Student: The target is a CENP-V/GFA domain-containing protein from Sordariales: MTPTLSCHCGRVTLTLPSLPPYINECHCTVCYKYGVLWGYFPRRDVDIKMSDGATLQKYVRTDEGSDGDISFNRCSHCGCIVCWFGETVPKGGFDGPEKMGVNCRMAAEGTLDGVELRVSRQPPKRS

The starting nanobody, numbered sequentially along its chain, is: DVQLQASGGGSVQAGGSLRLSCVASQNVFSEYVFGWYRQVPGSQRERVALIFRDYTKYAGSVEGRFTISRDNAKNSIYLQMNNLKPEDSAVYYCRASDVGPYWGQGTQVTVSS

Tutor: All the structures and binding outcomes here are computed predictions, and none has been measured.

Student: The first candidate combines Glu31Asp in CDR1 with Phe52Tyr in CDR2. Glu31 touches the target's Tyr22 and has a backbone hydrogen bond to Lys99, while Phe52 rests against the target's Pro42, Glu98 and Lys99. What happens?

Tutor: It comes out ahead in the prediction and becomes the parent. Both positions keep their contacts, Tyr52 also reaches the target's Phe41, and the binder's Val99 gains a backbone hydrogen bond to Arg61. Keeping an acid and a ring may allow a closer fit, but neither mutation can be credited alone.

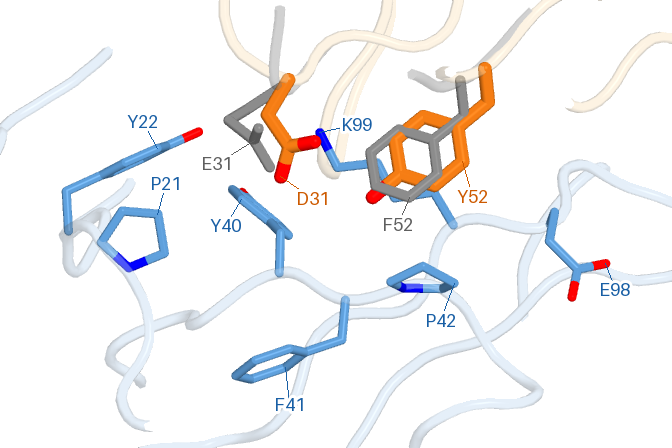
Glu31Asp and Phe52Tyr near the target's Tyr22, Phe41, Pro42 and Lys99, with old side chains gray, new ones orange and target residues blue. In every panel, a dashed line is a polar contact in that particular model; some don't hold up in repeat predictions, and the text doesn't count them.

Student: In CDR3, Tyr102 lies against the target's Arg121. What about Tyr102Trp?

Tutor: That falls far behind in the prediction, with no reliable placement of the binder. The larger ring may not fit beside the arginine, though no contacts are available to confirm this.

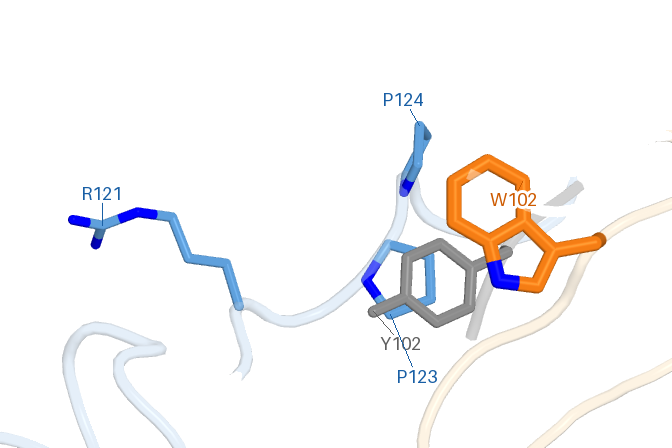
Tyr102Trp with the target's Arg121, Pro123 and Pro124.

Student: Arg53 in CDR2 contacts the target's Pro42. How does Arg53Gln fare?

Tutor: The prediction puts it ahead, so it is the new parent. Gln53 only grazes Pro42, but the binder's framework residues Tyr37 and Arg47 gain a hydrogen bond and a salt bridge, respectively, to the target's Asp67. Perhaps the binder settles differently without the long, charged side chain; the local contacts don't explain the gain.

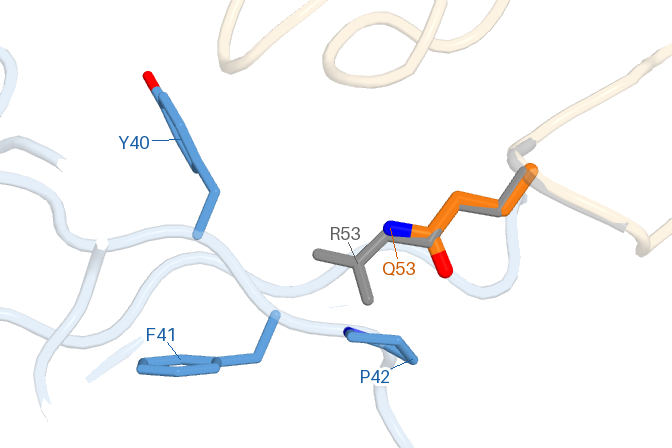
Arg53Gln beside the target's Tyr40, Phe41 and Pro42.

Student: Nearby, Tyr55 touches the target's Pro42, Arg44 and Glu98. Does Tyr55Phe change anything?

Tutor: It comes out about level, and the parent stays. Phe55 keeps Arg44 and Glu98 while losing Pro42, which suggests that the hydroxyl adds little here.

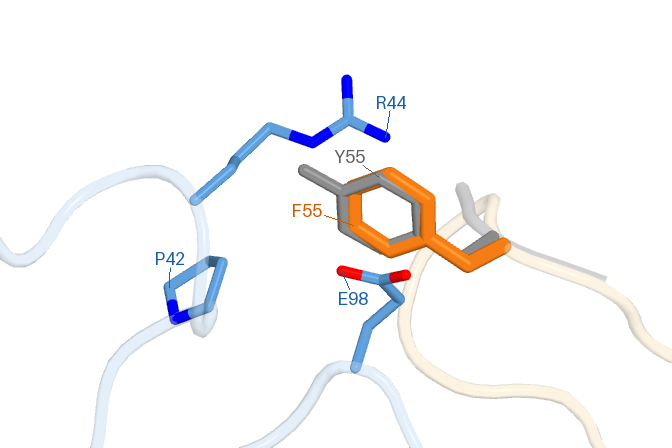
Tyr55Phe among the target's Pro42, Arg44 and Glu98.

Student: Pro101 in CDR3 sits against Gly65 and Ser66 in a target loop. And with Pro101Lys?

Tutor: This candidate lands far behind, without a dependable predicted pose. Proline is compact and restricts the backbone, so a long, flexible lysine may both loosen CDR3 and crowd the target loop.

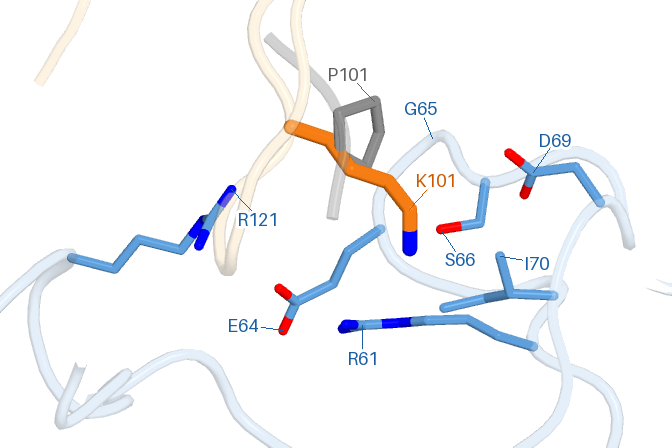
Pro101Lys overlaid on the parent's pose, near the target's Arg61, Gly65 and Ser66.

Student: Next come Tyr52Ser and Arg95Ser together. Tyr52 covers the target's Pro42, Glu98 and Lys99, and Arg95 in CDR3 forms salt bridges with the target's Asp67 and Asp69.

Tutor: The pair comes out far behind in the prediction. Neither serine keeps a stable contact. The binder's Asp31 loses its bond to Lys99 and Tyr37 leaves Asp67, while new contacts from its Asp1 and Phe29 don't appear to compensate. Losing the ring, the charge or both could be responsible.

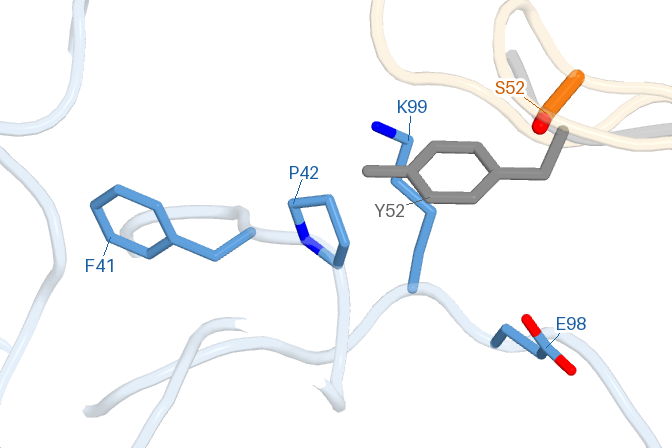
Tyr52Ser with the target's Phe41, Pro42, Glu98 and Lys99.

Student: What about Pro101Ala with Tyr102Phe? In the parent, Pro101 meets the target's Gly65 and Ser66, and Tyr102 both touches and hydrogen-bonds to Arg121.

Tutor: They trail the parent by a wide margin. Ala101 keeps Gly65 and makes a backbone hydrogen bond with the target's Glu64. Phe102 still touches Arg121 but has no hydroxyl to bond with it, and the binder's Tyr37 and Arg47 lose their links to Asp67. Proline's stiffness and tyrosine's hydroxyl may both matter, but their effects can't be separated.

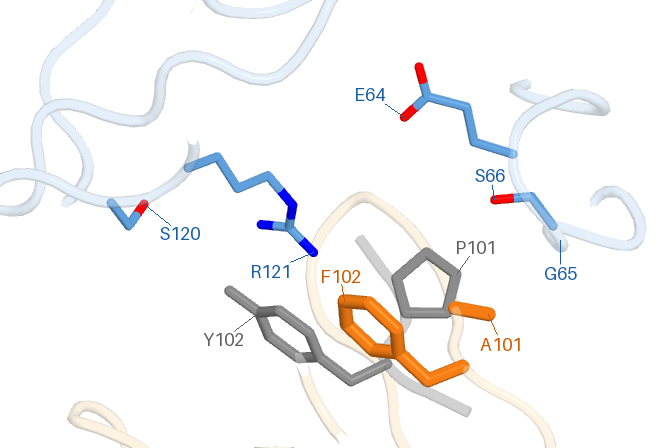
Pro101Ala and Tyr102Phe near the target's Glu64, Gly65, Ser66 and Arg121.

Student: The binder's Val99, in CDR3, nestles among the target's Cys26, Cys31, Trp38, Phe72 and Trp84, with its backbone bonded to Arg61. What does Val99Trp do?

Tutor: It drops far behind, and the prediction finds no convincing pose. Those sulfur-containing and aromatic residues make a hydrophobic pocket that probably has room for valine but not tryptophan.

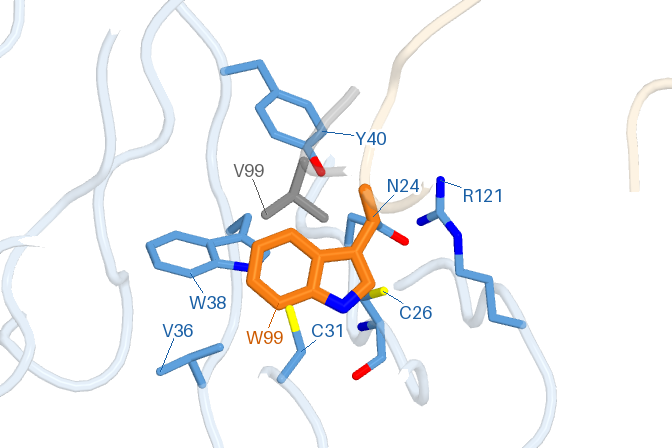
Val99Trp overlaid on the parent's pose, among the target's Cys26, Cys31, Trp38 and Tyr40.

Student: Leu50 in CDR2 leans on the target's Phe94 and Pro97, and Pro101 on Gly65 and Ser66. How do Leu50Ser and Pro101Phe fare together?

Tutor: They come out behind in the prediction. Ser50 retains only Phe94, while Phe101 touches the target's Arg61 and Ser66. The binder's Tyr37 and Arg95 both lose Asp67. A small polar residue probably covers the hydrophobic patch less well, and the new ring may shift CDR3, but either could account for the decline.

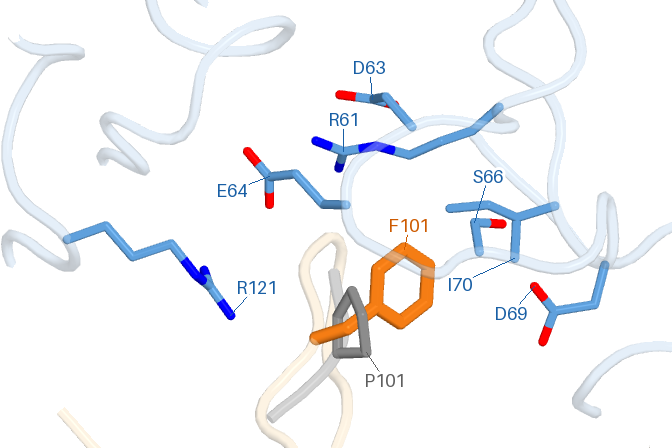
Pro101Phe near the target's Arg61, Glu64, Ser66 and Asp69.

Student: Now Tyr52Ala with Lys57Arg, both in CDR2. Tyr52 contacts the target's Pro42, Glu98 and Lys99. Lys57 touches Phe94, hydrogen-bonds to the Gly96 backbone and forms a salt bridge with Glu98.

Tutor: The prediction places this one far behind. Ala52 has no lasting contact, and Arg57 keeps only the salt bridge. The binder's Asp31 also loses Tyr22 and Lys99, and Val33 loses Pro97. Removing the ring may unsettle this side of the interface, although the arginine could share the blame.

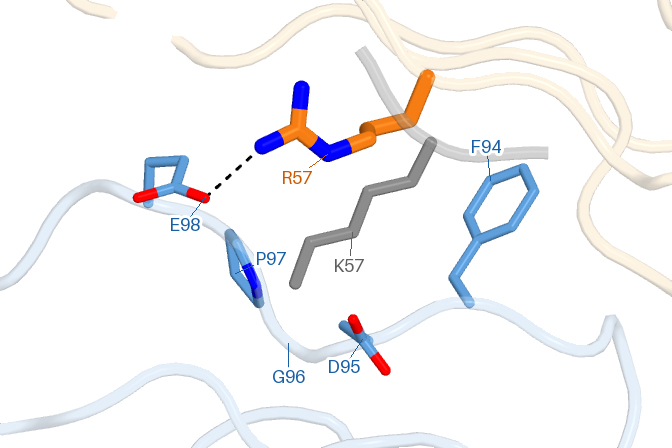
Lys57Arg along the target's Phe94, Gly96, Pro97 and Glu98.

Student: Tyr32 in CDR1 only brushes the target's Lys99. What is the outcome for Tyr32Ser?

Tutor: It finishes far behind the parent. Ser32 makes no consistent contact, the binder's Asp31 slips off Tyr22, and Tyr37 loses Asp67. Tyrosine's own faint contact hardly explains so large a drop, so the ring may support the shape of the binder's loops.

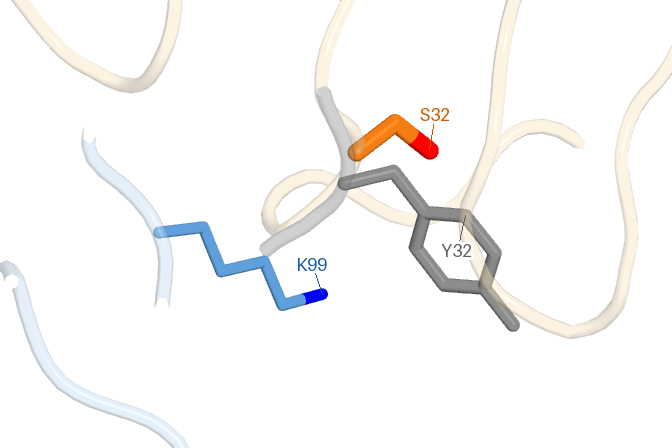
Tyr32Ser beside the target's Lys99.

Student: Suppose Tyr52, against the target's Pro42, Glu98 and Lys99, is changed alone, as Tyr52Glu?

Tutor: That comes out behind. Glu52 touches the target's Pro97 and Glu98 and hydrogen-bonds to the backbones of Glu98 and Lys99, but gives up Pro42. The binder's Leu50 loses Pro97 and Tyr55 loses Arg44, although Arg47 gains a salt bridge to Asp69. The polar bonds apparently don't replace the ring's broad surface.

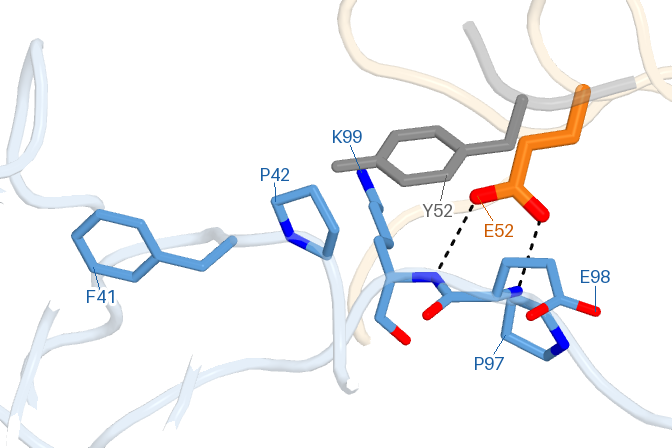
Tyr52Glu among the target's Pro42, Pro97, Glu98 and Lys99.

Student: Gly100 in CDR3 hydrogen-bonds through its backbone to the target's Arg121. What follows from Gly100Lys?

Tutor: The candidate falls behind in the prediction. Lys100 forms a salt bridge with the target's Glu64, but also brings its positive charge close to Arg121, and the backbone bond is gone. Elsewhere, the binder's Asp31 loses its close contact with Tyr22, and Tyr37 loses Asp67. Repulsion from the arginine may outweigh the new salt bridge.

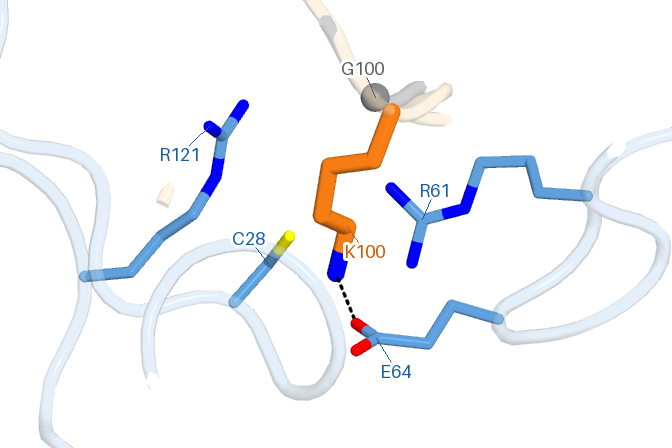
Gly100Lys with the target's Cys28, Arg61, Glu64 and Arg121.

Student: Back to the binder's Val99, in its pocket of target cysteines and aromatic residues. How about Val99Phe?

Tutor: It ends up far behind, with no trustworthy pose. Phenylalanine is hydrophobic and smaller than tryptophan, yet the result is similar, which again points to limited space.

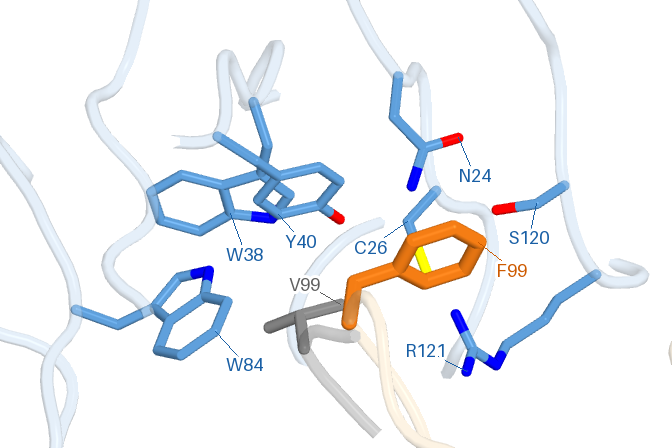
Val99Phe overlaid on the parent's pose, near the target's Cys26, Trp38, Tyr40 and Trp84.

Student: Its neighbor Asp98 hydrogen-bonds to the target's Asn24, touches Tyr40 and forms a salt bridge with Arg121. What does Asp98Trp give?

Tutor: It comes out far behind in the prediction, and the binder adopts a different pose. Trp98 now lies against the target's Met50 and Thr55, with hydrogen bonds involving Arg43, Leu56 and Lys58. The original polar site probably needs a small acid and cannot accommodate a bulky neutral ring.

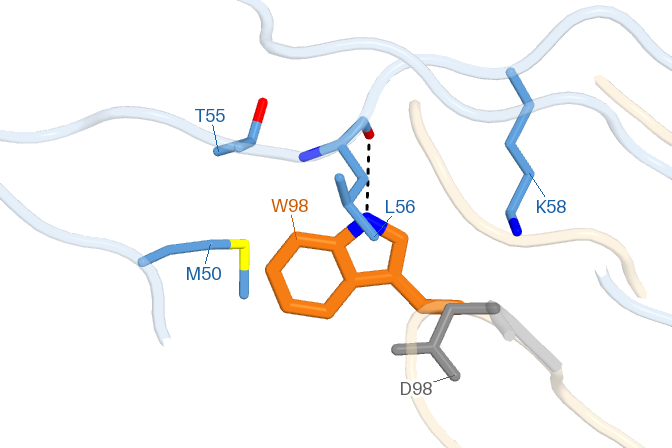
Asp98Trp with the parent laid onto the new pose, near the target's Met50, Thr55, Leu56 and Lys58.

Student: Consider Asp31Glu with Tyr52Asp. Asp31 hydrogen-bonds to the target's Tyr22 and, through the backbone, to Lys99, while Tyr52 spans Pro42, Glu98 and Lys99.

Tutor: The prediction leaves them far behind. Glu31 loses the hydrogen bond to Tyr22 but forms a salt bridge with the target's Arg118. Asp52 forms another with Lys99 while losing Pro42 and Glu98, and the binder's Val33 and Leu50 lose contacts too. The charge pairs seem a poor trade for close packing, though neither mutation is isolated.

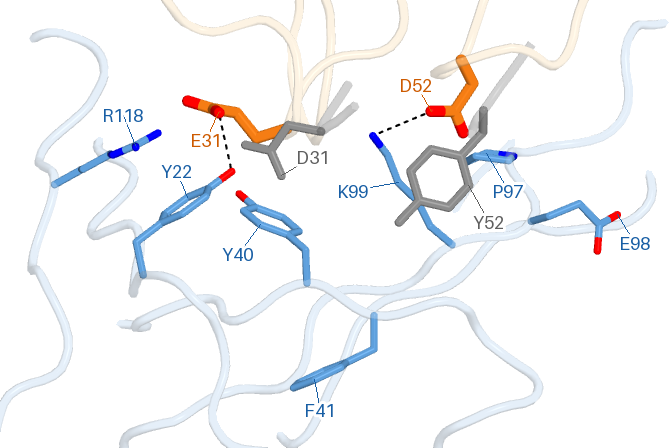
Asp31Glu and Tyr52Asp near the target's Tyr22, Glu98, Lys99 and Arg118.

Student: And Tyr52Leu, putting an aliphatic side chain where the ring meets the target's Pro42, Glu98 and Lys99?

Tutor: Leucine lands far behind as well. It touches Pro97 and Lys99 but misses Pro42 and Glu98, while the binder's Val33 loses Lys99 and Tyr37 loses Asp67. Hydrophobicity alone seems insufficient. Of the residues tried here, only the aromatic ones reach Pro42, suggesting that a flat ring's shape matters.

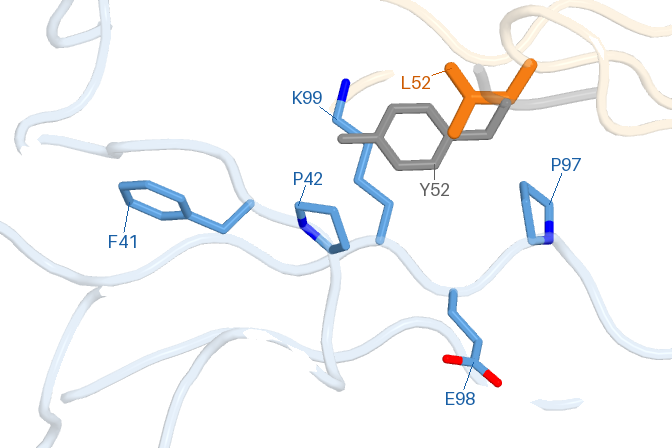
Tyr52Leu among the target's Phe41, Pro42, Pro97 and Lys99.

Student: What about Asp31Pro, at the CDR1 position that bonds to the target's Tyr22 and Lys99?

Tutor: It falls a long way behind in the prediction. Pro31 keeps the backbone bond to Lys99 but loses Tyr22, and the binder's Tyr37 and Arg47 lose contacts with Asp67. Proline offers no acidic group for hydrogen bonding and may also bend CDR1 unfavorably.

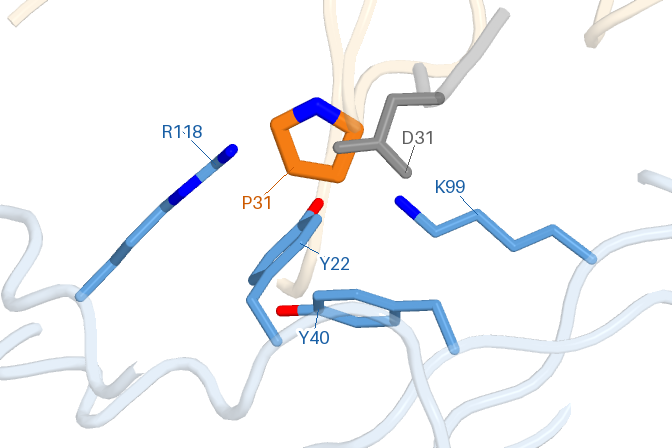
Asp31Pro near the target's Tyr22, Tyr40 and Lys99.

Student: Gly100 still has just its backbone bond to the target's Arg121. How does Gly100Tyr fare?

Tutor: It comes out ahead in the prediction and becomes the parent. Tyr100 lies against the target's Cys28, Glu64 and Arg121. The backbone bond goes, and the binder's Asp31 and Tyr102 pack less closely with Tyr22 and Arg121, respectively, though their hydrogen bonds remain. A neutral ring probably fills space that glycine leaves open, without lysine's repulsion.

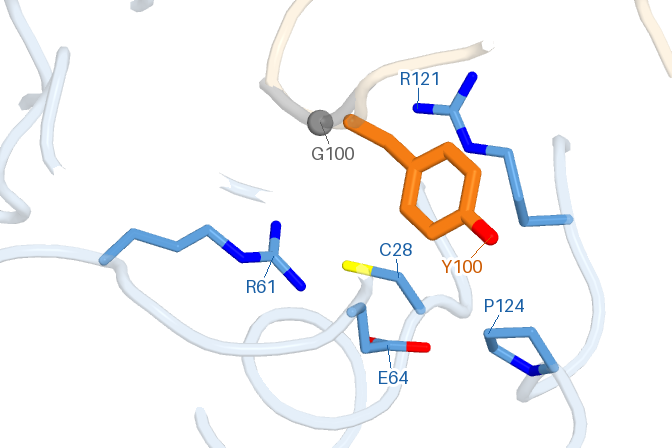
Gly100Tyr with the target's Cys28, Arg61, Glu64 and Arg121.

Student: Which design is best overall?

Tutor: That one, carrying Glu31Asp, Phe52Tyr, Arg53Gln and Gly100Tyr. It is far ahead of the starting nanobody in the prediction, with a confidently modelled interface. Its sequence is: DVQLQASGGGSVQAGGSLRLSCVASQNVFSDYVFGWYRQVPGSQRERVALIYQDYTKYAGSVEGRFTISRDNAKNSIYLQMNNLKPEDSAVYYCRASDVYPYWGQGTQVTVSS

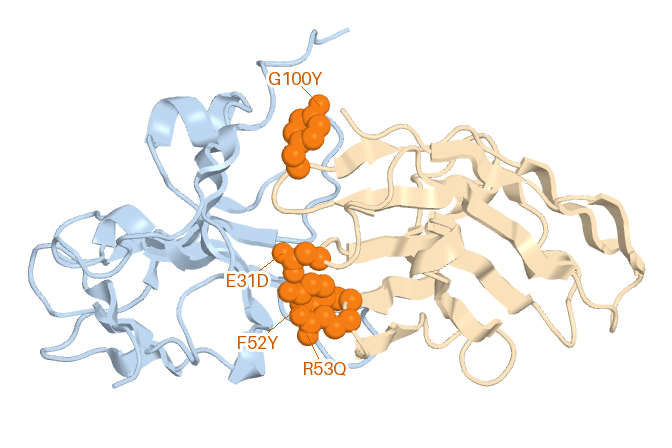
The whole final complex, with the target pale blue, the binder pale orange and the side chains that differ from the start as orange spheres.

Student: So what does this target want from a binder?

Tutor: In CDR3, the predictions favor a small acid at 98 facing the target's Asn24, Tyr40 and Arg121, a compact valine at 99 in the hydrophobic pocket, and a neutral tyrosine at 100 beside Glu64 and Arg121. They also favor keeping Pro101 against the target's Gly65 and Ser66, and Tyr102 bonded to Arg121.

In CDR1 and CDR2, they favor an acid at 31 near the target's Tyr22 and Lys99, tyrosine at 32, an aromatic ring at 52 reaching Pro42, and glutamine over arginine at 53. Tyrosine and phenylalanine do about equally well at 55. The best design also keeps Leu50 and Lys57 against the target's Phe94 loop, and Tyr37, Arg47 and Arg95 facing the acidic Asp67 and Asp69, though none of these is tested alone.

The predictions argue against large rings at 98 and 99, tryptophan at 102, lysine at 100 or 101, proline at 31, serine at 32, and giving up the ring at 52, even for new hydrogen bonds or a salt bridge.